The target is flavodoxin from Enterococcus, a small flavin-binding protein that carries electrons. The site is made largely of loops, with tryptophans on one side and a stretch rich in glycine and serine on the other.

Target sequence: MTQKQLVAFFSASGTTRRTATQLAGILGADILEIEPKQQYTSADLDWNNPNSRSSLEMTGSSNKLELAENALDLANYEVIFVGYPIWWGKAPKIVEAFFRQYDWKGKTIIPFCTSGGSGFGSSDQALKEATNEQANWVQGRELTNSNPKAIEHWVSQMIKS

The starting design, an 83-residue minibinder: SERLADMSDEEREEYVAERMREAADRYPAARLYLMATPSLTEEQRRRFRAFLRRKAGEYDALEDDEDKAEFLVSMPWEFFIDR

A model of the two together, with the target as the first chain:
């Protein structure tokens, strides 16, 4: 095995899941869904309600995010693609929690996102902070509605760096 | 309001922005819009200007005040959140 790659992702509506699945297929990578211990309900995702779970998480009022257990062993991977939907121009807080669970020293992290219209922006900023700046972060991009050819092209650029 | 067709691109962008500022005390989505726009990157600003130009026409075409209010509640989600 000459290279070990993982696509890890969080998805609430399924848009990011479809993109992450496509990317993993193109890469021949393993795939992992980042899941909360308690699944989001429709009420949890009501952005018009400032007291909804997602609203409280993103305004910084969330005191604890719990992840479902998984069997991830980072020692198996050198390159990790991490995908998420854009929430309020940022990465969802559950993705930050995911990063805090592991030691990322020596890993290459390539973020990607799906968005309604804003694009990638600075959504990786809080994720980098969650790794204590120890990982090798690559410039990420938005993959919303990308066709397989565009994803293949982007991946080839990452390999040739 | 009837003169949207005579507006420049900049005027169209500002037309919707003014409506959002007027609505900010009443609608959380409008307030989010105002809080998020100062931190946009340059590419996000280009996307945002194009988005506002498109929305100006859509907003102005609505005749019912209730439809206009609902538009202002829903519009920022389209740009700032992947639903």
């Amino acid at each position: 095995m000459t290279q070990k790659q993982l696509v890890a992702f969080f998805s609430a509506s399924g848009t990011t899941r479809r993109t992450a699945t496509q990317l993993a297929g193109i890469l021949g990578a393993d795939i992992l869904e980042i899941e909360p211990k308690q699944q989001y309900t429709s009420a949890d995702l009501d952005w018009n309600n400032p007291n909804s779970r997602s609203s409280l998480e993103m305004t910084g009022s969330s005191n604890k995010l719990e992840l479902a257990e998984n069997a991830l062993d980072l020692a198996n991977y050198e390159v990790i693609f991490v995908g998420y939907p854009i929430w309020w121009g940022k990465a969802p807080k559950i993705v930050e929690a995911f990063f805090r669970q592991y030691d990322w020293k020596g890993k290459t992290i390539i973020p990607f996102c799906t968005s309604g219209g804003s694009g990638f922006g600075s959504s990786d900023q809080a994720l980098k902070e969650a790794t204590n700046e120890q990982a090798n972060w690559v410039q990420g991009r938005e993959l919303t509605n990308s066709n397989p050819k565009a994803i293949e092209h982007w991946v080839s650029q990452m390999i040739k760096s | 309001s009837e003169r949207l067709a005579d507006m420049s691109d900049e005027e169209r962008e500002e037309y919707v922005a003014e409506r959002m500022r007027e609505a900010a005390d009443r609608y959380p989505a409008a307030r989010l819009y105002l809080m998020a726009t100062p931190s946009l990157t340059e590419e996000q600003r280009r996307r945002f200007r194009a988005f506002l130009r498109r929305k100006a026409g859509e907003y102005d075409a609505l005749e019912d005040d209730e439809d206009k209010a609902e538009f202002l509640v829903s519009m920022p989600w389209e740009f700032f959140i992947d639903r």

Every structure and binding outcome here is computed, not measured.

At the start, binder residues L32, W77 and I81 rest against the target's tryptophans, W47 and W88. The binder's F79, F80 and D82 form backbone hydrogen bonds with the target, and its R47 makes a salt bridge with target E142. Each round edits the parent sequence, meaning the best design up to that point.

## Round 1: R47K, F79I and F80H

With R47K, F79I and F80H, predicted affinity falls. In the parent, binder R47 bonds to target G117 and E142, F79 lies along target G117 and S118, and F80 pairs its backbone with target W88 and G89. The variant cannot be placed reliably. Lysine keeps the charge but offers fewer hydrogen bonds, and both phenyl rings are gone, so any of the edits could be responsible.

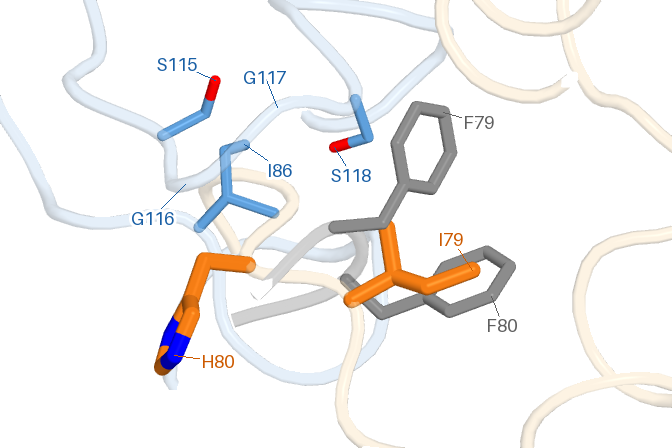
F80H and F79I laid onto the parent's pose, with old side chains gray, new ones orange, and target I86 and S115 to S118 blue. Each close-up shows one of several predicted models, with close polar atoms joined by dashes; the text counts only contacts that most of the models share.

## Round 2: T41Y and F80I

Predicted affinity falls with T41Y and F80I. Binder T41 sits in a loop against target G121, where tyrosine may be too bulky. Isoleucine, branched close to the backbone, may unsettle the end of helix 4, where binder F80 bonds to the target. No dependable pose emerges to test either idea.

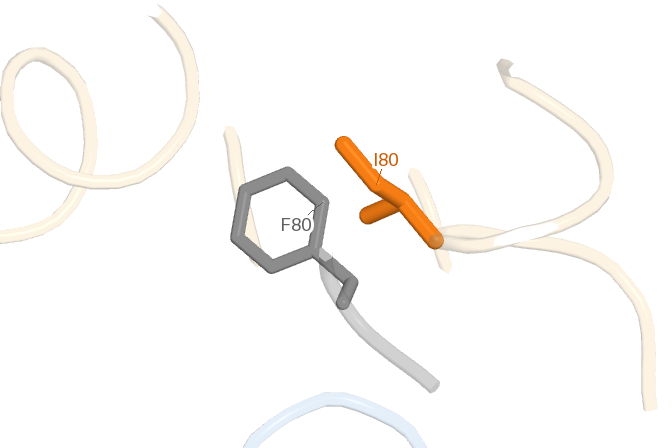
F80I laid onto the parent's pose, with no target residue near enough to draw.

## Round 3: F80R and I81L

F80R comes with I81L, and predicted affinity falls. Binder I81 nestles against target W47 and W88. Leucine keeps its greasy character in a different shape, while arginine puts a charge next door. That is the bigger chemical change, but the variant's placement is uncertain and neither edit is isolated.

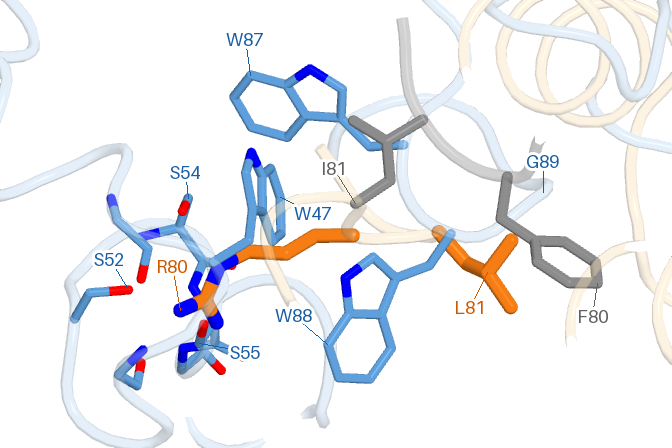
F80R and I81L on the parent's pose, among target residues including W47, W87, W88 and G89.

## Round 4: R47Q and W77L

After R47Q and W77L, predicted affinity rises. Binder W77, in helix 4, lay against target W47 and hydrogen-bonded to N48; leucine instead contacts target W47 and W88. In helix 3, binder Q47 gives up the salt bridge and only grazes target G117 and S118. A better hydrophobic fit at the tryptophans may outweigh the lost polar bonds. Both edits enter the parent sequence.

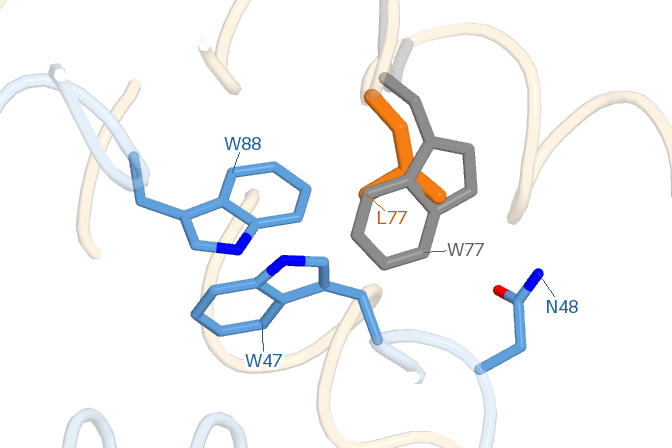
W77L beside target W47, N48 and W88.

## Round 5: A29Y and D82N

Pair A29Y with D82N and predicted affinity falls sharply. Binder A29, in helix 2, presses against target W88, probably leaving little room for tyrosine. Binder D82 sits by target T15, P85 and S115 and hydrogen-bonds to I86 and T114; asparagine keeps its size but removes its charge. The variant has no trustworthy pose.

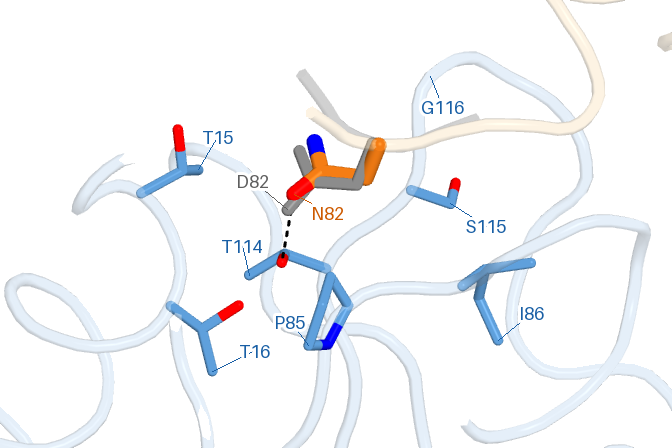
D82N with target T15, T16, P85, I86 and T114 to G116.

## Round 6: R26K and D82N

With R26K and D82N, predicted affinity falls. Binder N82 keeps the bonds to target I86 and T114 and adds a backbone bond to W87, but leaves T15. Binder K26, in helix 1, loses arginine's faint touch on target P50, and binder L32 parts from target M58. Since asparagine can occupy this spot, A29Y probably explains the steeper drop in round 5.

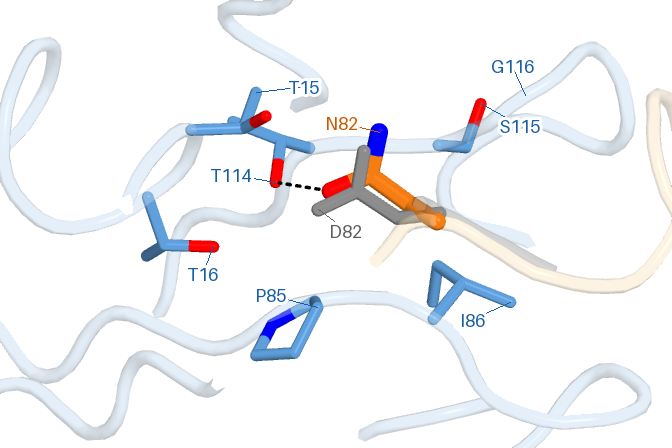
D82N near target T15, P85, I86, T114 and S115.

## Round 7: R31S, F80M and D82F

R31S, F80M and D82F together make predicted affinity fall steeply. Binder R31 only brushes target T59, whereas binder F80 leans on target W88 and binder D82 hydrogen-bonds to target T114. Losing the ring at 80 and the polar group at 82 seems the likelier cause, though no reliable complex confirms it.

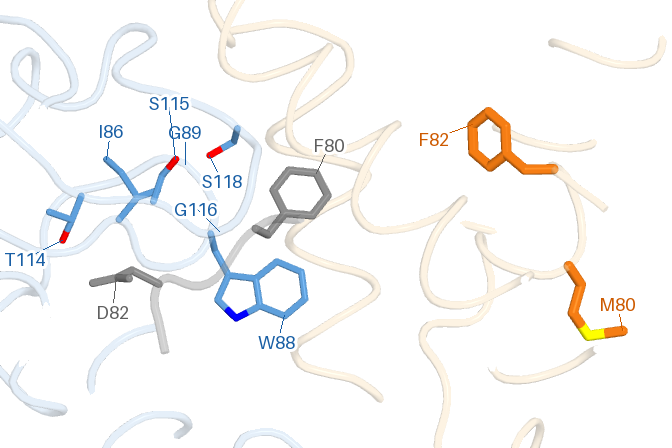
D82F and F80M on the parent's pose, with target I86, W88, T114 and S118 among their neighbours.

## Round 8: L77K and F80M

For L77K with F80M, the fall in predicted affinity is large. Binder L77 and F80 both cover target W88, and L77 also reaches target W47. A charged lysine and a flexible methionine plausibly make a poorer cover for these rings. Where the variant would sit is unresolved.

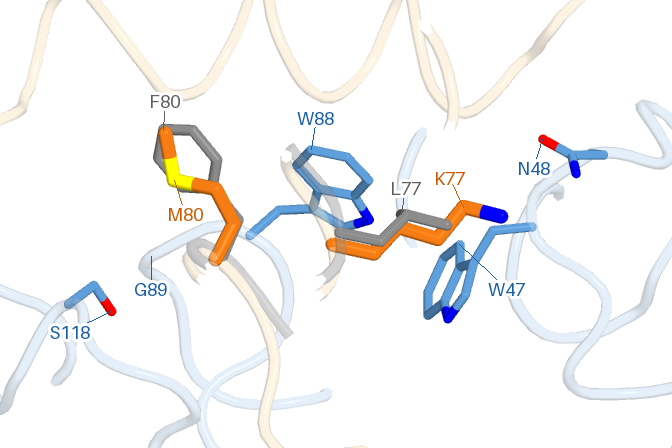
F80M and L77K with target W47, N48, W88, G89 and S118.

## Round 9: L32M and D82Y

The edits are L32M and D82Y, and predicted affinity falls. Binder Y82 keeps the backbone bond to target I86, adds one to W87 and reaches G116 and T144, but loses the hydrogen bond to T114. In helix 2, binder M32 lacks leucine's contact with target W47, and binder A36 leaves target W88. Tyrosine's wider reach apparently does not repay these losses.

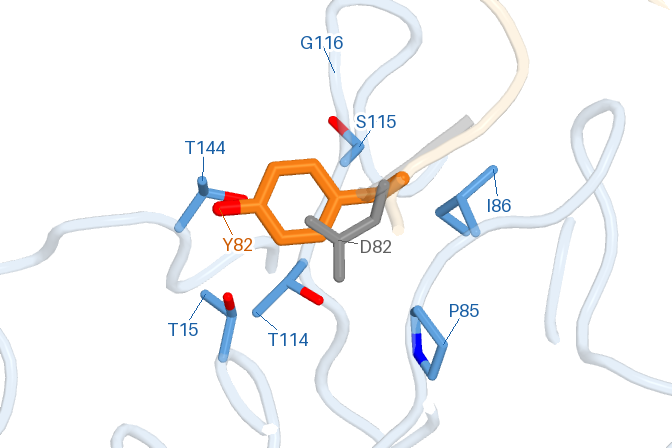
D82Y among target T15, P85, I86, T114 to G116 and T144.

## Round 10: R31H, T41S and F79H

Under R31H, T41S and F79H, predicted affinity falls a long way. Binder R31 and T41 only skim target T59 and G121, respectively. Binder F79 lies on target G117 and S118 and pairs with their backbone. Glycine leaves a flat surface for a phenyl ring, so the more polar histidine is the main suspect, although the variant cannot be positioned with certainty.

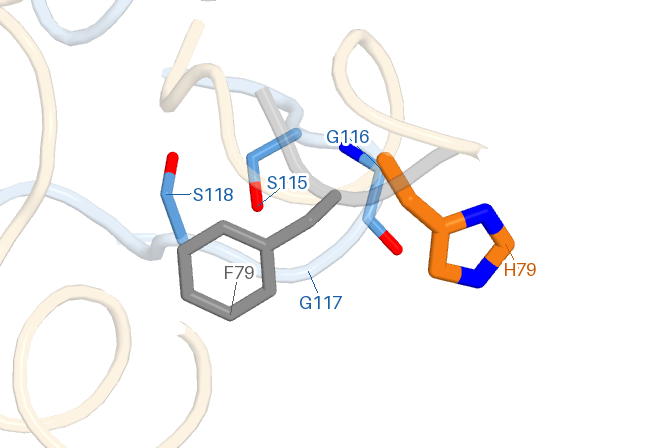
F79H laid onto the parent's pose beside target S115 to S118.

## Round 11: M35A and R83K

When M35A joins R83K, predicted affinity falls. The binder's terminal lysine keeps arginine's backbone hydrogen bond to target S13. In helix 2, alanine loses methionine's light contact with target M58, and binder L32 loses M58 too. Thinner packing along that helix is a plausible cause.

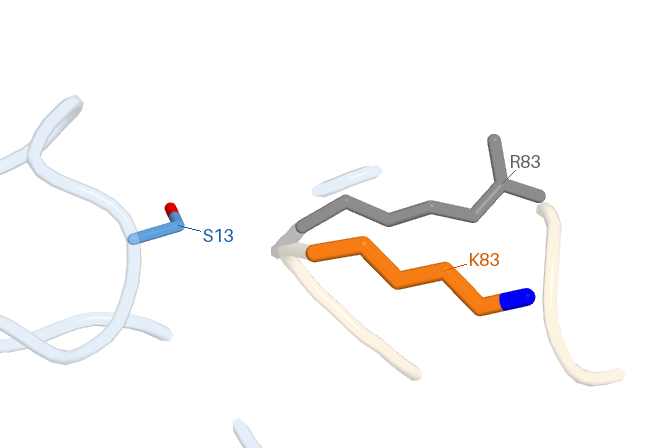
R83K next to target S13.

## Round 12: A29L, F80S and I81W

With A29L, F80S and I81W, predicted affinity falls heavily. All three binder positions contact target W88 in the parent, and I81 also meets target W47 and W87. Enlarging two side chains while stripping the ring from the third may crowd some spots and leave a gap at another. No convincing pose is available to check.

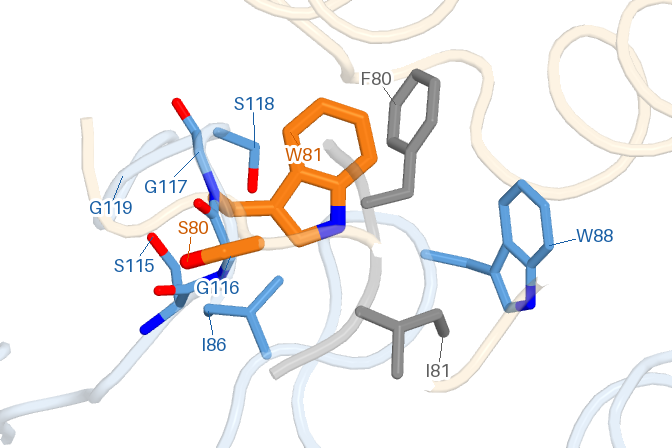
I81W and F80S on the parent's pose, with target I86, W88 and S115 to G119.

## Round 13: P28I and P76L

P28I and P76L replace two prolines, and predicted affinity rises. In the loop before helix 2, binder residue 28 keeps target P50 and trades N49 and S55 for N48. Binder L76 just reaches target W88, where proline had no lasting contact. Elsewhere, binder M35 gains target T59 and binder Y33 loses target W88.

These exchanges do not clearly explain the gain; removing prolines may let the backbone settle better. Both edits are carried forward.

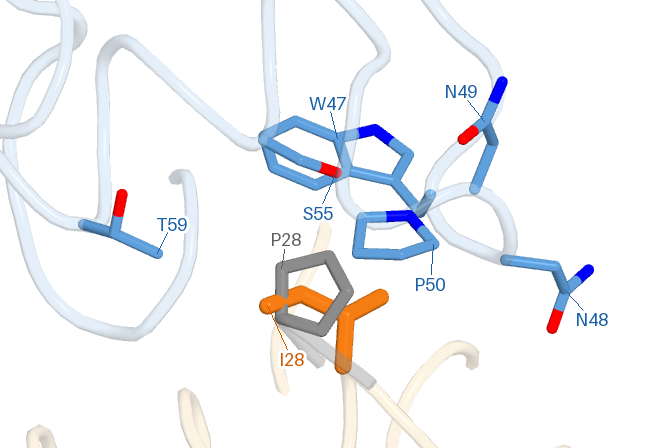
P28I with target W47 to P50, S55 and T59.

## Round 14: D82I and R83M

Following D82I and R83M, predicted affinity falls sharply. Binder R83 now only grazes target S13 and T15, while binder D82 still hydrogen-bonds to target I86 and T114. An oily tail probably suits this polar patch poorly, and the variant finds no well-defined position.

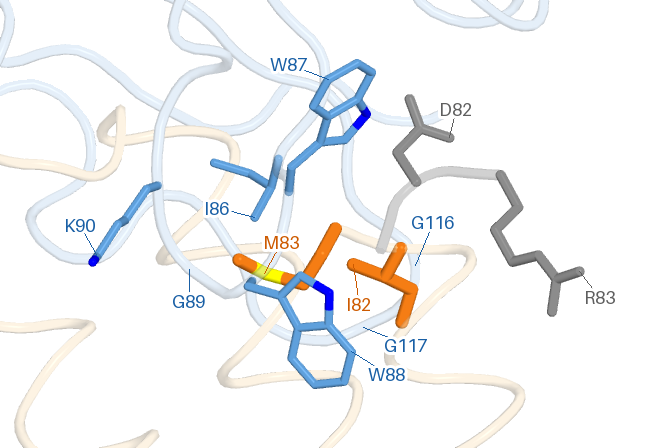
D82I and R83M laid onto the parent's pose, near target I86 to K90, G116 and G117.

## Round 15: A36N and L77G

A36N and L77G bring a large fall in predicted affinity. Both binder positions face target W88, A36 lightly and L77 more closely. Asparagine adds a bigger, polar group beside the ring, while glycine removes a side chain and may loosen helix 4. With the pose uncertain, either could be at fault.

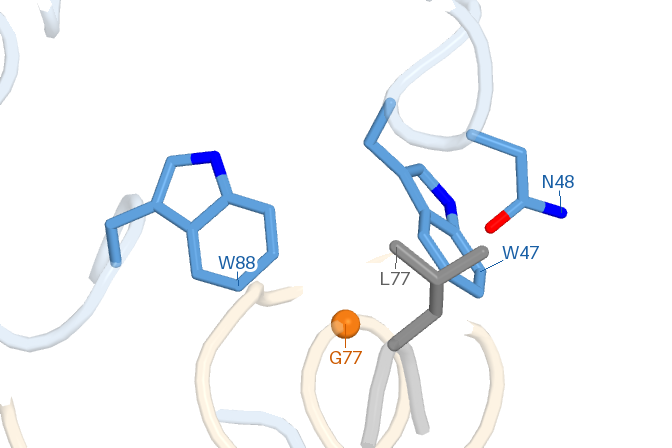
L77G beside target W47, N48 and W88.

## Round 16: V73L and F80K

Combine V73L with F80K and predicted affinity falls steeply. Binder V73 makes only glancing contact with target N48, whereas binder F80 rests against target W88 and S118. Swapping that ring for a charged chain is the likelier problem, though the variant lacks a reliable placement.

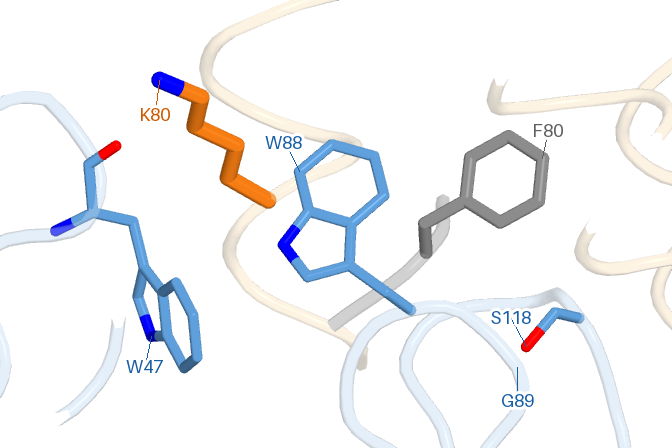
F80K on the parent's pose, with target W47, W88, G89 and S118.

## Round 17: Q47R, L77G and I81F

With Q47R, L77G and I81F, predicted affinity rises. Binder R47 regains its salt bridge to target E142 and its bond to the backbone of G117. Binder F81 keeps target W47, W87 and W88 and adds S54, while binder G77 only skims the tryptophans. Target W47 gains binder A29 but loses L32. Binder M35 leaves target T59, and binder Q44 loses its hydrogen bond to target S118.

L77G also appeared in round 15, so either A36N drove that fall or the larger ring and restored salt bridge compensate here. All three edits are kept.

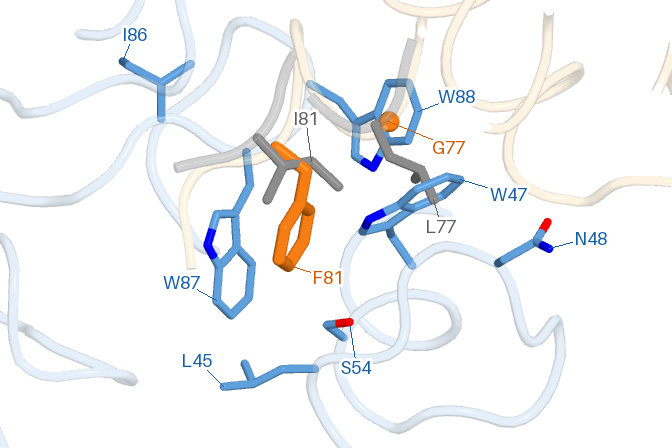
I81F and L77G among target residues including W47, S54, W87 and W88.

## The resulting design

Round 17 gives the best design overall, with a confidently modelled interface and predicted affinity far above the start. Its net edits are P28I, P76L, W77G and I81F, since position 47 has returned to arginine.

Final sequence: SERLADMSDEEREEYVAERMREAADRYIAARLYLMATPSLTEEQRRRFRAFLRRKAGEYDALEDDEDKAEFLVSMLGEFFFDR

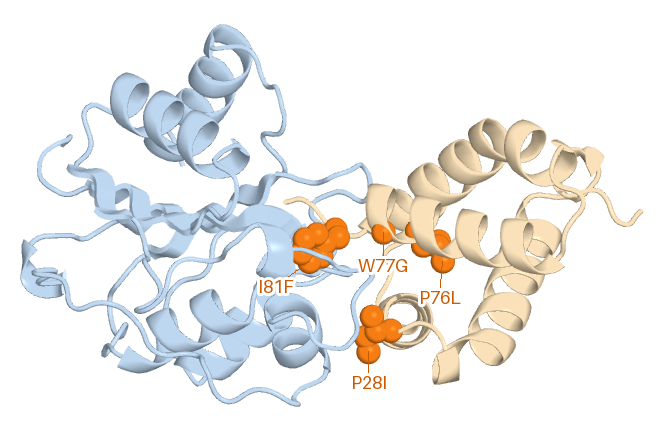
The final complex, with the target pale blue, the binder pale orange and side chains that differ from the start as orange spheres.

## What this target wants

The predictions favor hydrophobic cover for target W47 and W88: alanine at binder positions 29 and 36, leucine at 32, and phenylalanine at 80 and 81. They also favor a binder end that pairs with the target's backbone, with F79 along target G117 and S118 and D82 by target I86 and T114. Binder R47 complements target E142, although one gain came with glutamine there. Isoleucine at binder position 28 and leucine at 76 are together preferred to prolines, and 77 can be leucine or, in suitable company, glycine.

Edits always came in groups, so single-position lessons are inferences. Still, predicted affinity fell in every variant that replaced binder F79, F80 or D82. The predictions also argue against bulk at binder position 29, trimming 35, and polar or charged side chains at 36 and 77, where the binder faces the target's tryptophans.